# Mutating an antibody against a head decoration protein

An aspartate on a strand of the target, a head decoration protein, meets two arginines of the starting antibody Fv, one from each chain. All structures and binding effects here are inferred by computation, not observed.

Target: MSMQEKFETTMDNLFAASQIMPVVNDSMTIKKSQGVLKRGALLDKDGNLCTVDSGKTTISEVYAVLAEDVDTASADKSAPVYLTGEFNEDALSFKTENSAAIADFKPSARKVGIFFKKSI

Starting design: VH: QVQLQQSGADLVRPGASVKLSCTASGFPVLYNLMHWVKQRPEQGLEWIGRIFALKGTTKYAPKFQDKATLTADTSSNTAYLQLSSLTSEDTAVYYCGRGSYIDSWGQGTTLTVSS VL: DIVMTQSQKLMSTSVGDRVSITCKASQIVSYYVAWYQQKPGQSPKPLIYLASKRFTGVPDRFTGSGSGTDFTLTINNVQSDDLADYFCLQTLFLLRTFGAGTKLELK

Computed backbone of the complex, before any changes:
């Protein structure tokens, strides 16, 4: 045994350590032609990975967080999502074009019960 | 402690509308998916749809899109199913349910549509 | 729409037996399947979610298994209180669909 007993780790760090908000699971259609989307992807209500335009005049409104990896290369896919919860910012993903940052998505996410937390 | 209390049995005529209620205790409707399910006598269960009050969104099975309307009143912690243009095919027991995997069910409301 | 097929409408068994009730999805639903027990005049009682996890208070003799398209609810050491209708439900797709049910009765 190592010098310290290991705690069981999750496969990822998606959920924040403290959960005050209930996690609500649902499913939704994820639009095709977005490649493999990973668990923790921020999705708008239409099933697109969240993005910003140049100049950030249009910012995707967060609707859900992808719960499992999904391969959308050839077809729209039904996938499990989290509609609410508290998530580690470092485990969330979005389109990084146009200097997108997690802070861009925080206002819309908060309105729908999705909270971004920093790891401590 | 989680309970879903549904409105009492109802007898209505064809062509009418009815509004069935499901009052929750032990959890807030605001933060939970609320489902409605239909069961005709000696038949299986049909999912009607769900409402998520926090997001203000409803989703319906296609066959119920023009038949059912789901609403919620978070101040009374109550979900509602309105059924319109009733026919004999709407005679059934209607259940409300809570949660992602429907982990709690109401006692059911018997609706009879009879001329 | 995803059709959940319970191929046996009626199964006869004896107390103490092991019974397996099957449910087949018309498309892959991964492990997003739940099972319910329903007795006459009662609402459905939750048994299993996510294919194999028991809801709180469900006895160990109820087990769920399967993934993809083929799912099984197994009842070990059947008791007279287990005589009921059993339904599967898939929850991967937004349009939730139930199996038509399997009635379990005594021989």
């Amino acid at each position: 045994m190592s010098m310290q007993e290991k705690f069981e780790t999750t496969m990822d760090n998606l959920f924040a350590a403290s959960q005050i908000m209930p996690v609500v699971n649902d499913s939704m259609t994820i639009k095709k032609s977005q490649g493999v989307l990973k668990r923790g992807a921020l999705l708008d209500k239409d099933g697109n990975l969240c993005t910003v335009d140049s100049g950030k005049t249009t910012i995707s409104e967060v609707y859900a967080v992808l719960a499992e990896d999904v391969d959308t290369a050839s077809a729209d896919k039904s996938a499990p999502v989290y509609l609410t919860g508290e998530f580690n910012e470092d485990a969330l993903s979005f389109k990084t074009e146009n200097s997108a940052a997690i802070a861009d998505f925080k206002p819309s996410a908060r309105k729908v019960g999705i909270f971004f937390k920093k790891s401590i | 402690q989680v309970q879903l209390q549904q409105s009492g049995a109802d007898l209505v005529r064809p062509g009418a509308s009815v509004k069935l209620s499901c009052t929750a205790s032990g959890f807030p409707v605001l933060y939970n998916l609320m489902h409605w399910v239909k069961q005709r006598p000696e038949q299986g269960l049909e999912w009607i749809g769900r409402i998520f009050a926090l997001k203000g969104t409803t989703k319906y099975a296609p066959k119920f899109q023009d038949k059912a309307t789901l609403t919620a009143d978070t101040s009374s912690n109550t979900a509602y199913l309105q059924l319109s243009s009733l026919t004999s095919e709407d005679t059934a027991v209607y259940y409300c349910g809570r949660g992602s995997y429907i982990d709690s069910w109401g006692q059911g409301t018997t609706l009879t549509v009879s001329s | 729409d995803i059709v959940m097929t319970q191929s046996q409408k009626l199964m006869s068994t004896s107390v103490g037996d092991r019974v397996s009730i099957t449910c087949k999805a018309s498309q892959i639903v991964s492990y997003y399947v739940a099972w319910y027990q329903q007795k006459p005049g009662q609402s459905p009682k939750p048994l299993i979610y996510l294919a194999s996890k028991r809801f709180t208070g469900v006895p160990d003799r109820f087990t769920g298994s399967g993934s993809g398209t083929d799912f099984t609810l197994t009842i070990n050491n059947v008791q007279s209180d287990d005589l009921a209708d059993y339904f599967c439900l898939q929850t991967l797709f937004l349009l939730r669909t139930f199996g038509a049910g399997t009635k379990l009765e005594l021989k």

H: and L: mark heavy- and light-chain residues, numbered sequentially along each chain. Unprefixed residues, such as that aspartate, Asp26, are the target's.

## 1. What happens with H:Leu33 to Phe and H:Arg50 to Lys?

Predicted affinity is lower. Originally, the CDR-H1 leucine rests against Val24 and Asp26, and the CDR-H2 arginine forms a salt bridge with Asp26. The variant has no reliable pose, and either mutation could be responsible.

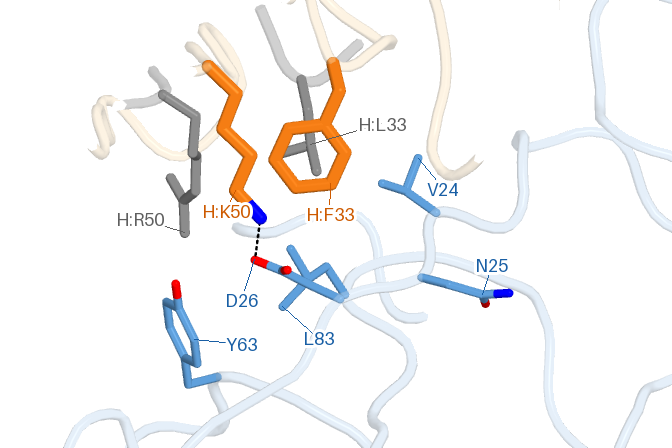
H:Leu33 to Phe and H:Arg50 to Lys near Val24 and Asp26, with old side chains gray, new ones orange and target residues blue. Each close-up shows one of several predicted models, with close polar atoms joined by dashes; the text follows the consensus of the predictions, so the two can differ.

## 2. How do H:Leu33 to Asn and H:Lys55 to Trp fare?

They rank far worse, with no dependable pose. H:Lys55, in CDR-H2, normally lies against Tyr63, Leu83 and Val112 and hydrogen-bonds to their backbones. Tryptophan may be too bulky there, or asparagine too polar beside Val24.

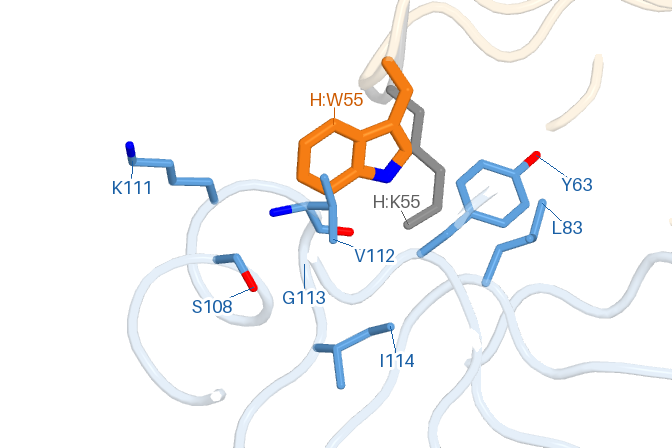
H:Lys55 to Trp, overlaid on the earlier pose, near Tyr63, Leu83 and Val112.

## 3. What does L:Tyr32 to Gly do?

It is predicted to weaken binding greatly. This CDR-L1 tyrosine hydrogen-bonds to Glu68 and presses against both Glu68 and Pro80. Glycine has no side chain for either job, which may be why the pose becomes uncertain.

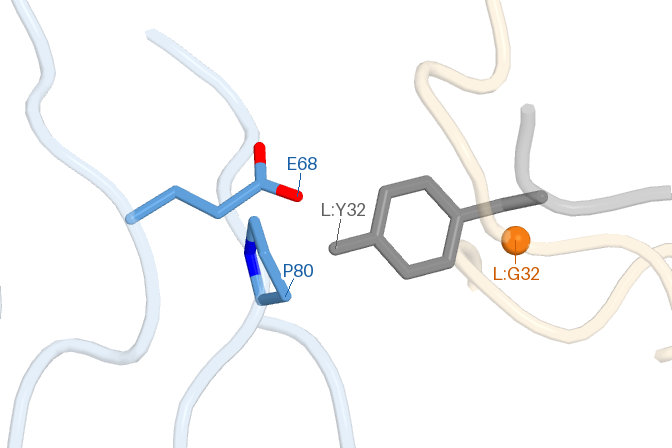
L:Tyr32 to Gly, with Glu68 and Pro80.

## 4. What about H:Leu33 to Gly?

This variant is expected to be a much weaker binder. Its pose is unreliable, but removing the leucine probably leaves a gap over Val24 and Asp26.

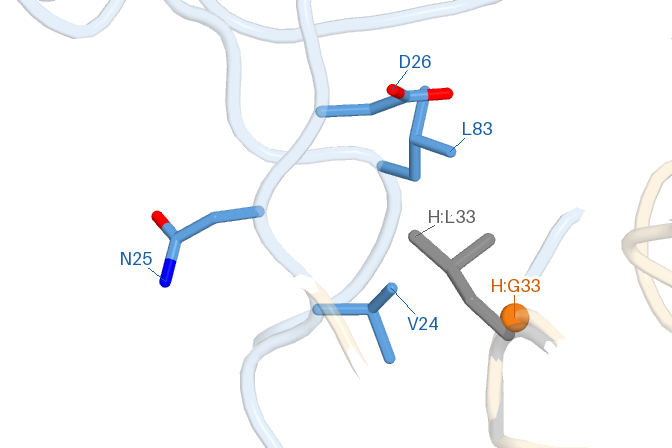
H:Leu33 to Gly, overlaid on the earlier pose, near Val24 and Asp26.

## 5. What is the effect of H:Ser100 to Leu?

The predicted effect is negative. The CDR-H3 serine touches Asn25 and hydrogen-bonds to its backbone. Leucine lacks the hydroxyl for that bond, and no trustworthy pose shows what it offers instead.

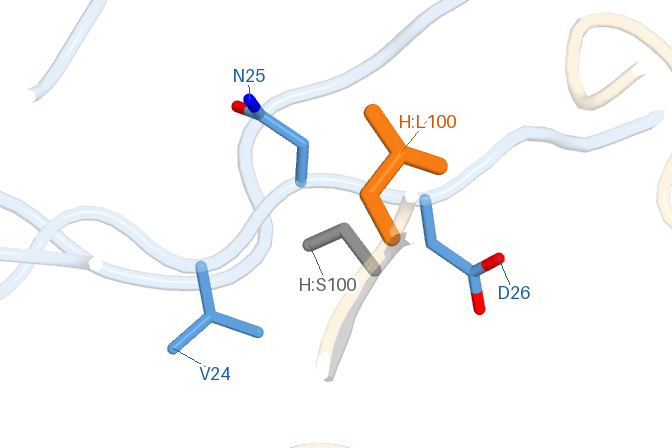
H:Ser100 to Leu, with Val24, Asn25 and Asp26.

## 6. And H:Ser100 to Phe?

Predicted affinity is higher, and this becomes the working design. The bond to Asn25 goes, but the ring lies against Phe7, Asn25 and Asp26. Given leucine's result, aromatic shape seems to matter more than hydrophobicity alone. Elsewhere, L:Tyr32 reaches Phe7, H:Tyr31 reaches Pro22, and a backbone hydrogen bond to Ser27 passes from L:Leu94 to L:Thr91.

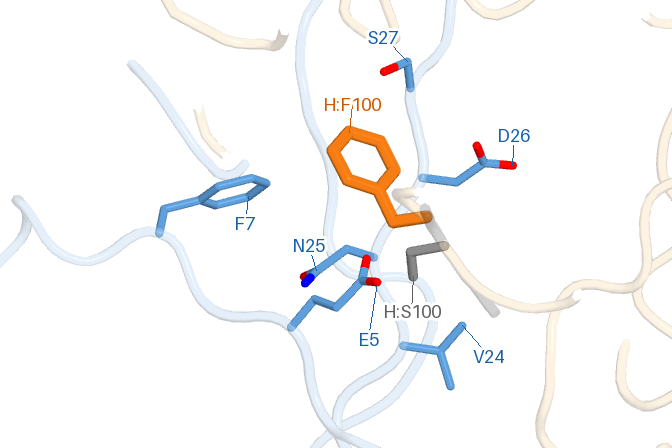
H:Ser100 to Phe, with Phe7, Asn25 and Asp26.

## 7. Where do H:Lys55 to Arg and H:Phe100 to Ser lead?

The pair ranks worse than the working design. Arginine keeps all three backbone bonds but no longer leans on Tyr63. Serine regains its Asn25 bond, while the pose shifts and both H:Phe100 and L:Tyr32 contacts with Phe7 vanish. Losing the ring plausibly contributes, though arginine's share is unknown.

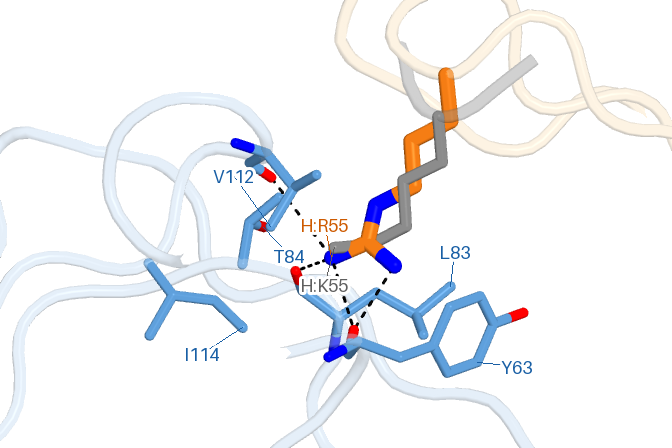
H:Lys55 to Arg, with Tyr63, Leu83 and Val112.

## 8. What comes of H:Leu54 to Glu and L:Arg96 to Gly?

Predicted affinity is far lower, and the pose is unsettled. The CDR-H2 leucine only grazes Thr84, Val112 and Gly113, whereas the CDR-L3 arginine forms a salt bridge with Asp26. Removing that bridge is the likelier cause, but the new negative charge may also hurt.

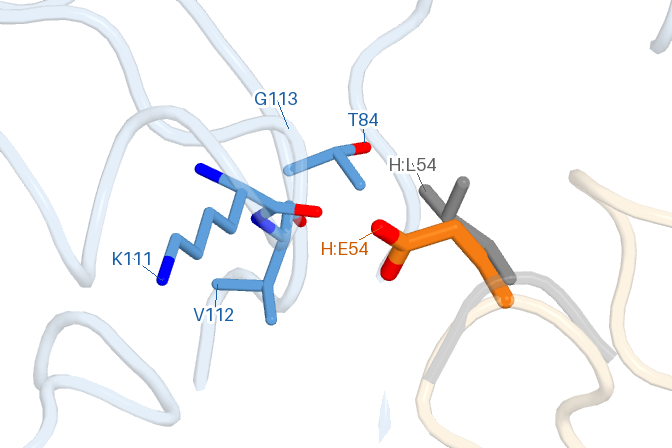
H:Leu54 to Glu, overlaid on the earlier pose, near Thr84, Val112 and Gly113.

## 9. How do H:Lys55 to His and L:Leu94 to Ile compare?

Together they are predicted to strengthen binding, and both enter the working design. Histidine still nestles against Tyr63, Leu83 and Val112, keeping backbone bonds to the last two. In CDR-L3, isoleucine merely brushes Asp26 and Ser27, as leucine did. These contacts do not explain the gain or assign it to either mutation.

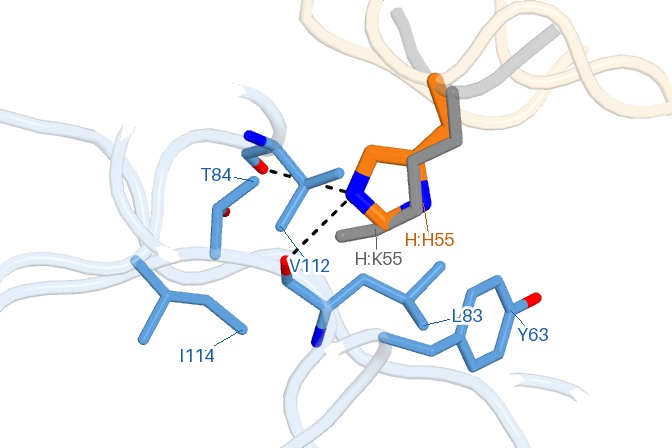
H:Lys55 to His, with Tyr63, Leu83 and Val112.

## 10. What does L:Tyr32 to Lys change?

The variant is expected to be a weaker binder. Lysine forms a salt bridge with Glu68 and still touches Pro80, but loses tyrosine's packing against Glu68. Pairing charges apparently does not make up for the ring.

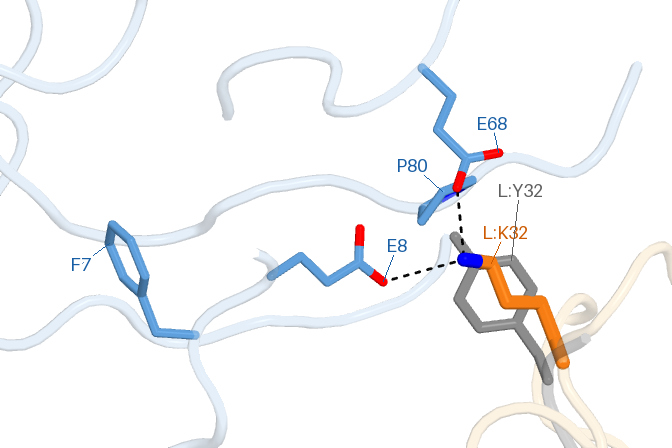
L:Tyr32 to Lys, with Phe7, Glu68 and Pro80.

## 11. What follows from H:Arg50 to Lys and L:Tyr32 to Arg?

The predicted effect is strongly negative. Arginine likewise bridges to Glu68 and touches Pro80 without replacing the ring's other packing. H:Lys50 keeps the Asp26 salt bridge but loses the hydrogen bond H:Arg50 makes to Tyr63 in the working design, and H:Leu33 slips off Val24. Both mutations may contribute.

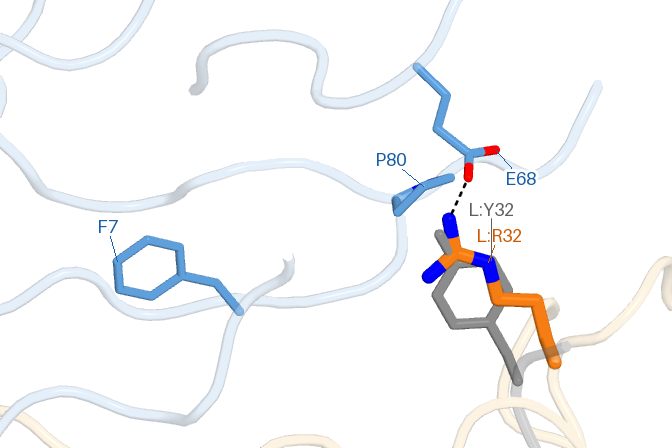
L:Tyr32 to Arg, with Phe7, Glu68 and Pro80.

## 12. What about H:Phe52 to Leu with H:Ile102 to Leu?

This variant ranks better and becomes the working design. In CDR-H2, H:Leu52 still covers Val24 and Leu83 but releases Thr84. H:Leu54 now settles against Thr84 and Met21, H:Tyr31 leaves Met21, and H:His55 switches a backbone bond from Val112 to Tyr63. The smaller side chain may let the loop reseat, although the CDR-H3 mutation, with no steady target contact before or after, could act indirectly.

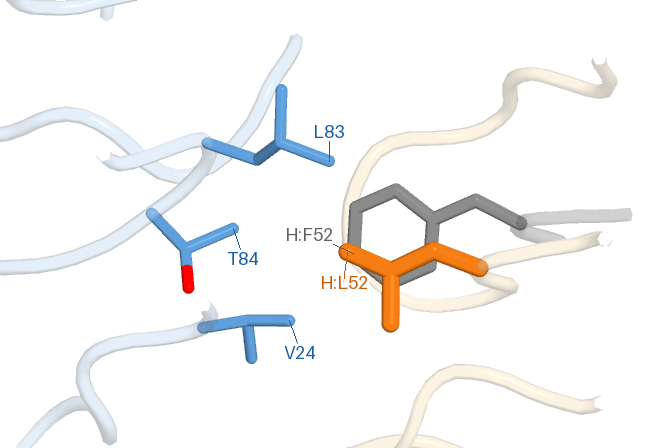
H:Phe52 to Leu, with Val24, Leu83 and Thr84.

## 13. How do H:Leu54 to Thr and L:Ile94 to Pro turn out?

Predicted affinity is about the same, so neither is kept. Threonine gives up close contact with Met21 and Thr84, and H:Lys59 leaves Tyr63. Meanwhile, proline reaches Met28 and H:Tyr31 returns to Met21, so gains and losses may cancel.

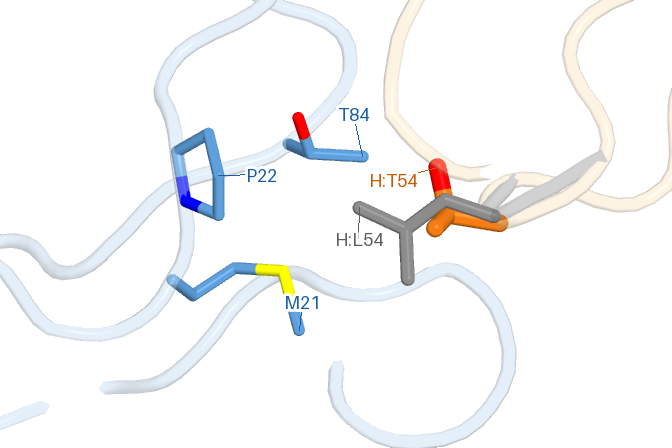
H:Leu54 to Thr, with Met21, Pro22 and Thr84.

## 14. What happens with H:Leu54 to Ile?

The predicted effect is essentially neutral, and the working design stands. Isoleucine leaves Met21 and only skims Thr84, Lys111 and Val112. H:Tyr31 again takes over at Met21, perhaps compensating.

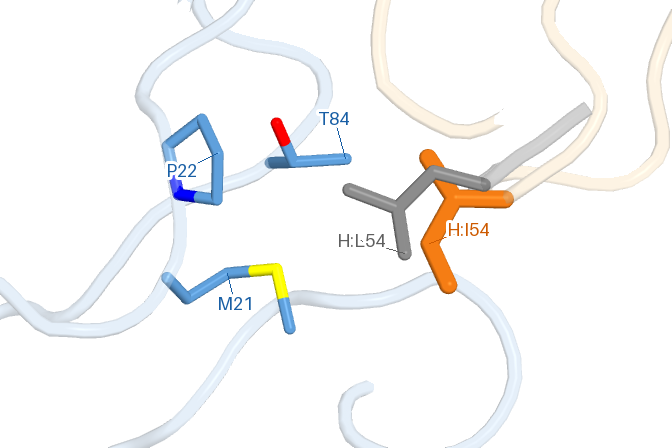
H:Leu54 to Ile, with Met21, Pro22 and Thr84.

## What does this target want from a binder?

Variant 12 is the best overall, with a confidently modelled interface and far higher predicted affinity than the start. It carries H:Leu52, H:His55, H:Phe100, H:Leu102 and L:Ile94.

Final design: VH: QVQLQQSGADLVRPGASVKLSCTASGFPVLYNLMHWVKQRPEQGLEWIGRILALHGTTKYAPKFQDKATLTADTSSNTAYLQLSSLTSEDTAVYYCGRGFYLDSWGQGTTLTVSS VL: DIVMTQSQKLMSTSVGDRVSITCKASQIVSYYVAWYQQKPGQSPKPLIYLASKRFTGVPDRFTGSGSGTDFTLTINNVQSDDLADYFCLQTLFILRTFGAGTKLELK

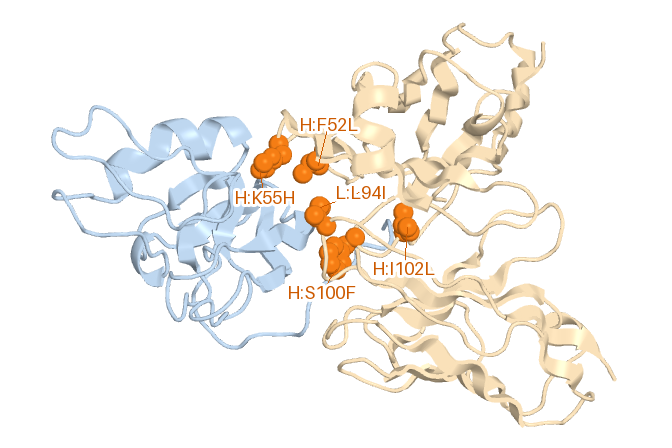
The final complex, with the target pale blue, the binder pale orange and mutated side chains as orange spheres.

The predictions favor surrounding Asp26 with H:Arg50 and L:Arg96, although neither is mutated alone, and covering the neighboring Val24 with H:Leu33. They favor aromatic rings at H:100, against Phe7 and Asn25, and at L:32, where tyrosine both covers Pro80 and hydrogen-bonds to Glu68.

In CDR-H2, the preferred combination has leucine at H:52, over Val24 and Leu83, and a hydrogen-bond donor at H:55, here histidine, facing the backbone of Tyr63 and Leu83. H:54 and L:94 appear more tolerant.

The predictions argue against glycine at H:33 or L:32, leucine at H:100, and trading the L:32 ring for a positive charge simply because Glu68 is nearby.